Variants of an antibody Fv against a DUF4440 domain-containing protein

Target, a DUF4440 domain-containing protein from Aspergillaceae: MPSMHDRIREDLIIKERALWTALTSADPGPAIEKLSHQEVNMIFPQTPILTLEGENKIQDAVKPPFHRFDTYSLDEVRVIIIDLMAGTVTYRVTATRGNKTYRANGSTTWQQASDGEWRIICHQETLV

Starting Fv: VH: EVTLKESGPALVKPTQTLTLTCTFSGFSPGTGRGDAGWIRQPPGKALEWLALIHEEDKTFYNPSLKNRLTISKDTSKNQVVLTMTNMDPVDTATYYCARATIFGYDVWGQGTMVTVSS VL: DIQMTQSPSSLSASVGDRVTITCLASEDIEGDLAWYQQKPGKAPKLLIYAADWLESGVPSRFSGSGSGTDYTLTISSLQPEDFATYYCQQAYGTTITFGGGTKVEIK

The two are predicted to dock like this:
Amino acid sequence: MPSMHDRIREDLIIKERALWTALTSADPGPAIEKLSHQEVNMIFPQTPILTLEGENKIQDAVKPPFHRFDTYSLDEVRVIIIDLMAGTVTYRVTATRGNKTYRANGSTTWQQASDGEWRIICHQETLV
Amino acid sequence: EVTLKESGPALVKPTQTLTLTCTFSGFSPGTGRGDAGWIRQPPGKALEWLALIHEEDKTFYNPSLKNRLTISKDTSKNQVVLTMTNMDPVDTATYYCARATIFGYDVWGQGTMVTVSS
Amino acid sequence: DIQMTQSPSSLSASVGDRVTITCLASEDIEGDLAWYQQKPGKAPKLLIYAADWLESGVPSRFSGSGSGTDYTLTISSLQPEDFATYYCQQAYGTTITFGGGTKVEIK
């Protein structure tokens, strides 16, 4: 029988892939907003700290051409269980856009909300 | 600090093959820190892109020069090599290597001048 | 191939002037455009990527704008060290093309 922790790890890896799959869609903003806590912070390379409603919006950064990609691959994926309702996913990502390649280390902290959905609290990518 | 340096002959005769080498310091091509490309600039003229090689060995070439260009890498020497066949006086230019990232060509070598004449 | 038409080819301006350089793409490049500065005898230096994002260490007097086929580089208050040739560059497709360049001369 898989442990409760094993199920949480699997769920968070699926959620992390959902985030990156959204970043390969034609319009990532709505999907990323749906995956995110209302107070989410996202930090991409060379951007200010981004939020959903502030001066520096996540939705503006994930529009082509900046933080939207054609393909992605996650490697060395690890999940740190904080508790039954919170965990952090870490990995290396390789993503492409045209003939350009993006390579970063990523981390995302997910929290399960009162409605049962896992939502992003904080996400950061660091160039490698 | 990441630096790039071009090396190769300063003078090439028409019809000969040019071989240029780009040596990287501070990172290796193929370590996830960017891809390598070549760009040239004839005296007094605009920049012209030549080729790009990815960490995964996928290559891209300027379509108008595709049949004359080969880009390869030697990770053991931290080098990227460009070969251009059938040189002509119109190919006289400064040749640059540069690191390519999703943010553009952010690190450039100093360039090497190649003159094609008899 | 996507052709980039850059204008003007040269201009002269005084220190403190606002300078505007334009670049037109032959087709929609969805903002995948970079700007470079090149001083005589030197390699190009990346200023702006993705149309309007400033590269680290570039002074804030430089800004980019535009969408679709039309893009602009602006220097809000020209400084003596801004004497250079400026190039736009698209990387939308699998090939890369540069504009013809704009030489900025300071009177």

The site comprised target residues R97 to R103, which run from one strand through a short loop into another, along with nearby loop residues including P45 to T47, P65, F66 and F69. It offered positive charge at R97, K100 and R103 beside a patch of prolines and aromatic rings. Binder residues are marked VH or VL, and numbering is sequential along each chain.

None of these binders was made or assayed, so all structures and outcomes are predictions. Each variant carried one edit to the reference, the best design so far, which was initially the starting Fv.

The binder was changed by VH E56R, and the predicted result was impaired binding. In CDR-H2, the glutamate had formed a salt bridge with target R103. The variant could not be placed reliably on the target, but exchanging that attraction for repulsion between two arginines was a likely cause.

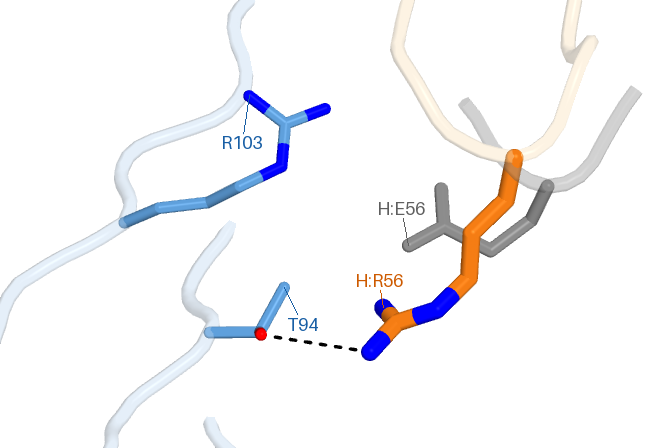
VH E56R near target T94 and R103, with the old side chain in gray, the new one in orange and target residues in blue. Only one of the repeated predictions is pictured each time, with dashes for its possible hydrogen bonds; the text goes by what most predictions agree on, which may be fewer bonds.

Modelled binding after VL Y92S moved downward relative to the reference. This CDR-L3 tyrosine had only grazed target G98, and the serine variant's position on the target was uncertain. So slight a contact did not explain the loss.

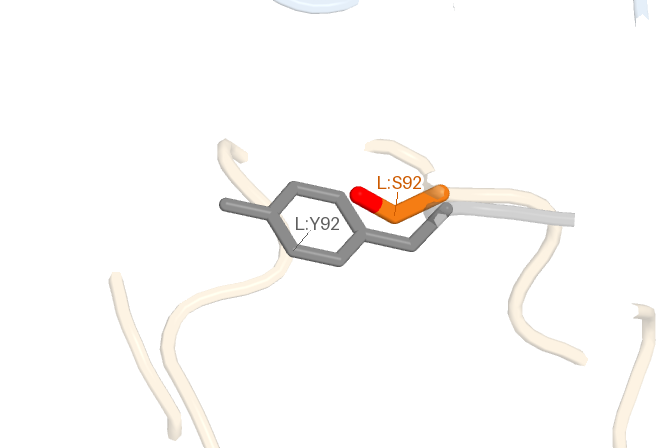
Close-up of VL Y92S.

On this prediction, VL G93S made binding weaker. The CDR-L3 glycine had lightly touched target G98 and N99, and no dependable complex emerged with serine. The loop may have needed glycine's small size or backbone freedom.

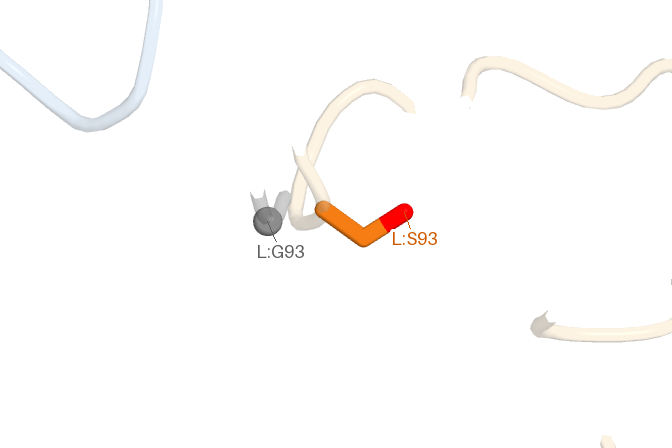
Close-up of VL G93S.

VH T101W yielded a looser binder in the model. The threonine, in CDR-H3, had made only marginal contact with target K100. The tryptophan's contacts could not be established, though its large ring system may have crowded the loop.

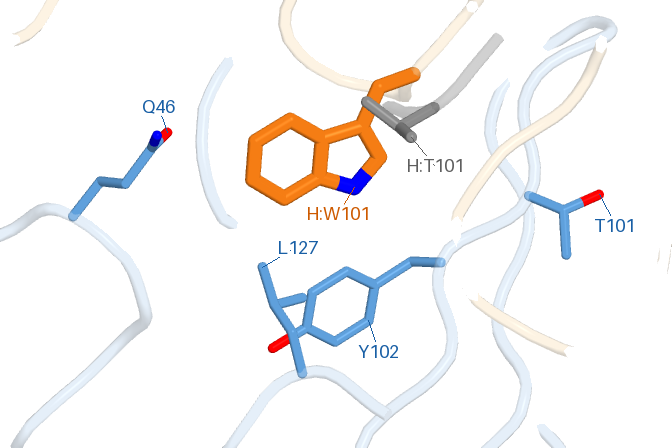
VH T101W with target Q46, T101, Y102 and L127.

VH E56Q appeared to impair predicted binding. Glutamine kept roughly the shape of glutamate but lacked the charge for the salt bridge to target R103, and the binding geometry became uncertain. Taken with VH E56R, this suggested that the negative charge itself mattered.

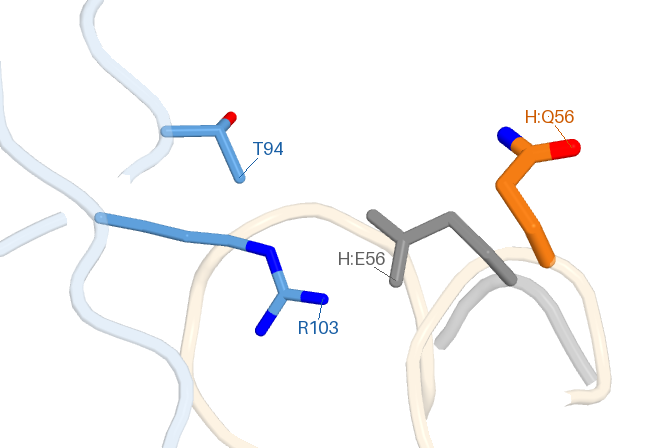
VH E56Q with target T94 and R103.

With the edit VH F103V came a loss of predicted binding. The CDR-H3 phenylalanine had rested against target P45 and F66. The valine variant gave no trustworthy arrangement, but its shorter side chain, although still hydrophobic, probably could not cover those rings.

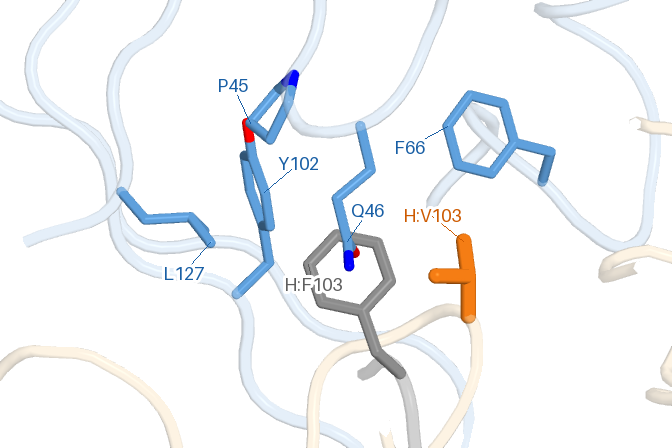
VH F103V with target P45, Q46, F66, Y102 and L127.

After VH L52N, computed binding fell below that of the reference. The CDR-H2 leucine had lain against target N99, while the asparagine's contacts were left unresolved. Although target N99 is polar, a nonpolar surface seemed to suit this position better than another amide.

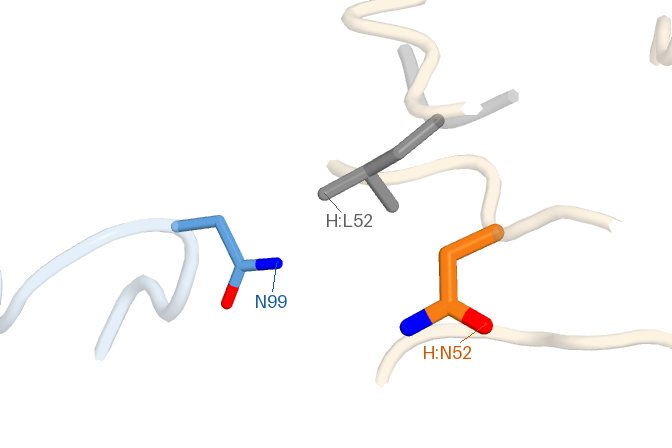
VH L52N with target N99.

VL Y92L left predicted binding about the same, and the edit was not kept. The tyrosine's glancing contact with target G98 gave way to a leucine with no consistent target partner, while neighbouring VL G93 gained a hydrogen bond between its backbone and that of target N99. Since leucine was tolerated and serine was not, hydrophobic bulk here may have supported the shape of CDR-L3.

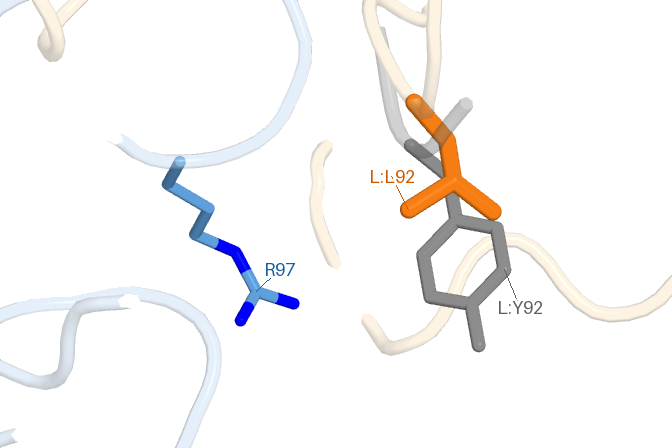
VL Y92L with target R97.

VL D32W produced a binder expected to hold the target more loosely. The CDR-L1 aspartate had formed salt bridges with target R97 and K100 and had sat against target P65. The model did not settle on a complex for the variant, but a bulky, neutral tryptophan could supply neither salt bridge.

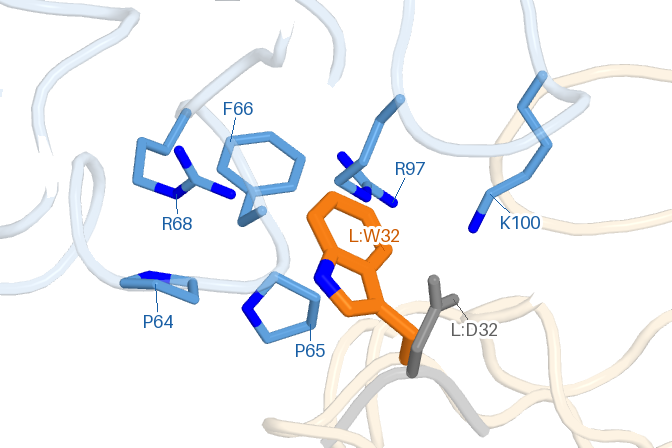
VL D32W laid onto the reference pose, with target residues including P65, F66, R97 and K100.

VL D32Y appeared to weaken binding in the model. It too removed the charge paired with target R97 and K100, and left the Fv's placement in doubt. Both aromatic replacements pointed to a need for a small acidic residue, although they did not separate lost charge from added bulk.

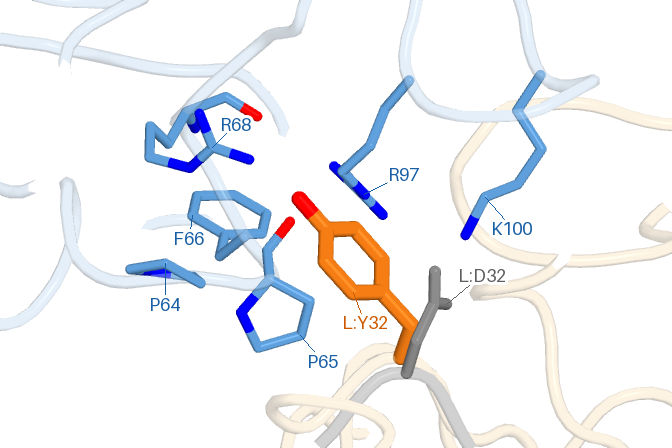
VL D32Y laid onto the reference pose, with target residues including P65, F66, R97 and K100.

The edit VL G93T was followed by a decline in computed binding. A branched side chain replaced the glycine beside target G98 and N99, and its contacts could not be read reliably. As with serine, the likely problem was limited room or an unsuitable backbone conformation. The starting Fv was still the reference.

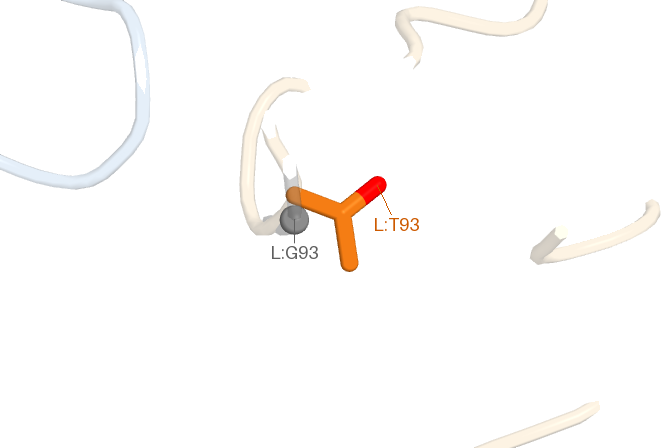
VL G93T laid onto the reference pose.

Modelled binding after VH I102Y moved sharply upward, and this variant became the reference. The CDR-H3 isoleucine had nestled among target F69, R97, K100 and Y102. Tyrosine kept those partners and also reached target T101. Elsewhere, VL E30 gained a salt bridge to target R97, the VL A91 backbone gained a hydrogen bond to target K100, and VL G93 bonded backbone to backbone with target N99.

Some packing was lost, between VH F103 and target P45, VL D32 and target P65, and VL Y49 and target F66. The larger ring plausibly filled the space among the target's aromatic and long basic side chains more completely, seating CDR-L3 more closely against the target N99 loop.

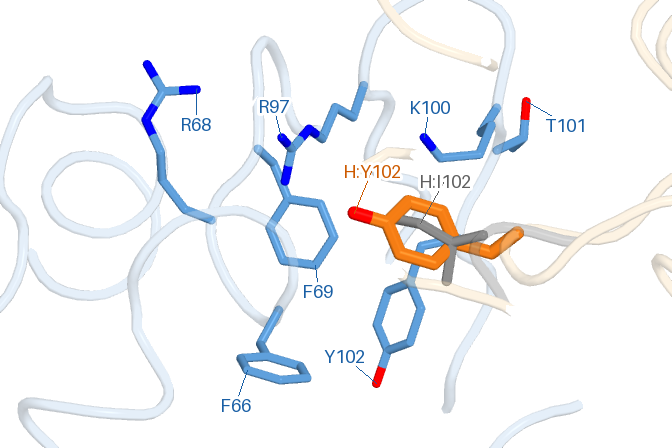
VH I102Y with target F66, R68, F69, R97, K100, T101 and Y102.

By prediction, VL A91F made binding weaker, and the edit was dropped. The CDR-L3 alanine had offered a backbone hydrogen bond to target K100. Phenylalanine retained it, added another to target N99 and leaned on target K100. The backbones of VL G93 and VL T95 gained hydrogen bonds to target N99, while VL T94 lost its own. These contacts did not account for the decline, though a large nonpolar ring may have been a poor neighbour for the charged lysine.

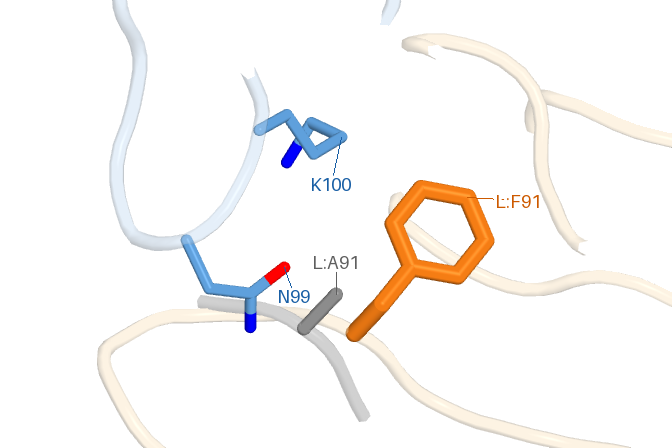
VL A91F with target N99 and K100.

VL A91D yielded a tighter predicted binder and was carried forward. In place of alanine's backbone hydrogen bond to target K100, aspartate lay against that lysine, formed a salt bridge with it and made a backbone hydrogen bond to target N99. VL G93 again gained a backbone hydrogen bond to target N99 as VL T94 lost one. Phenylalanine had caused a similar rearrangement without benefit, so the charge pairing was the likeliest source of the gain.

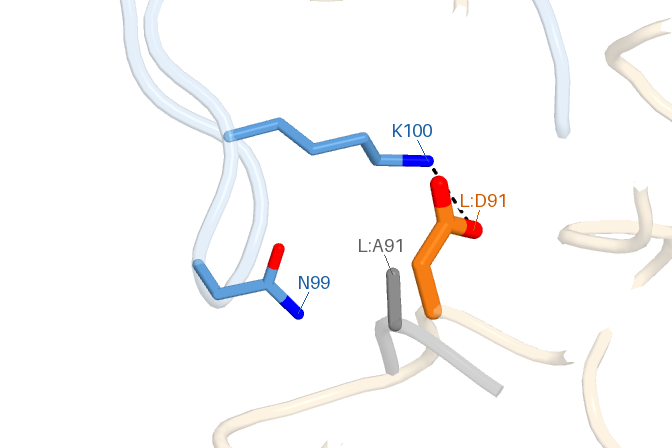
VL A91D with target N99 and K100.

VL A50F appeared to improve modelled binding, and the edit was kept. The CDR-L2 alanine had contacted only target P65, whereas phenylalanine covered both P65 and F66. VH Y102 gained packing against target F66 and lost it against target R97, VL W53 reached target Q46, and VL D91 added a backbone hydrogen bond to target K100. The ring probably buried more of the hydrophobic patch than a methyl group could.

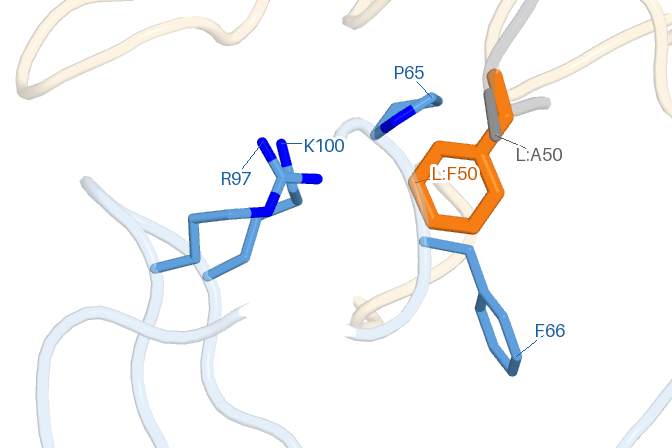
VL A50F with target P65, F66, R97 and K100.

The best design overall combined VH I102Y, VL A91D and VL A50F. It was predicted to bind far better than the starting Fv, and its interface was modelled with confidence.

Final Fv: VH: EVTLKESGPALVKPTQTLTLTCTFSGFSPGTGRGDAGWIRQPPGKALEWLALIHEEDKTFYNPSLKNRLTISKDTSKNQVVLTMTNMDPVDTATYYCARATYFGYDVWGQGTMVTVSS VL: DIQMTQSPSSLSASVGDRVTITCLASEDIEGDLAWYQQKPGKAPKLLIYFADWLESGVPSRFSGSGSGTDYTLTISSLQPEDFATYYCQQDYGTTITFGGGTKVEIK

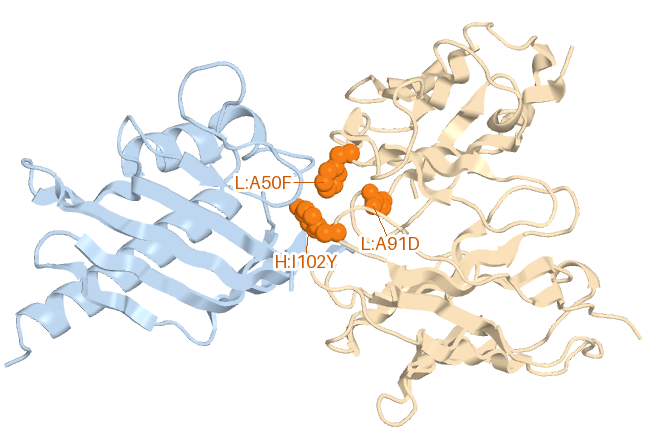
The final complex, with the target in pale blue, the binder in pale orange and the side chains changed by VH I102Y, VL A91D and VL A50F as orange spheres.

The predictions favored acidic side chains opposite the target's basic ones: VL D32 against R97 and K100, VL D91 against K100, and VH E56 against R103, alongside the unedited VH D35 and VH E55. They also favored aromatic rings around target F66, supplied by VH Y102, VH F103 and VL F50. Of these, VH Y102 brought the largest gain, and in the final complex it also formed hydrogen bonds with target R97 and the backbone of target F66. Near target N99, the preferred residues were leucine at VH 52, glycine at VL 93 and a sizeable hydrophobic side chain at VL 92.

The predictions argued against removing the negative charge at VH 56 or VL 32, shrinking VH F103, or putting a small polar residue at VH 52 or VL 92. They also disfavored adding a side chain at VL 93 or a large ring at VH 101 or VL 91.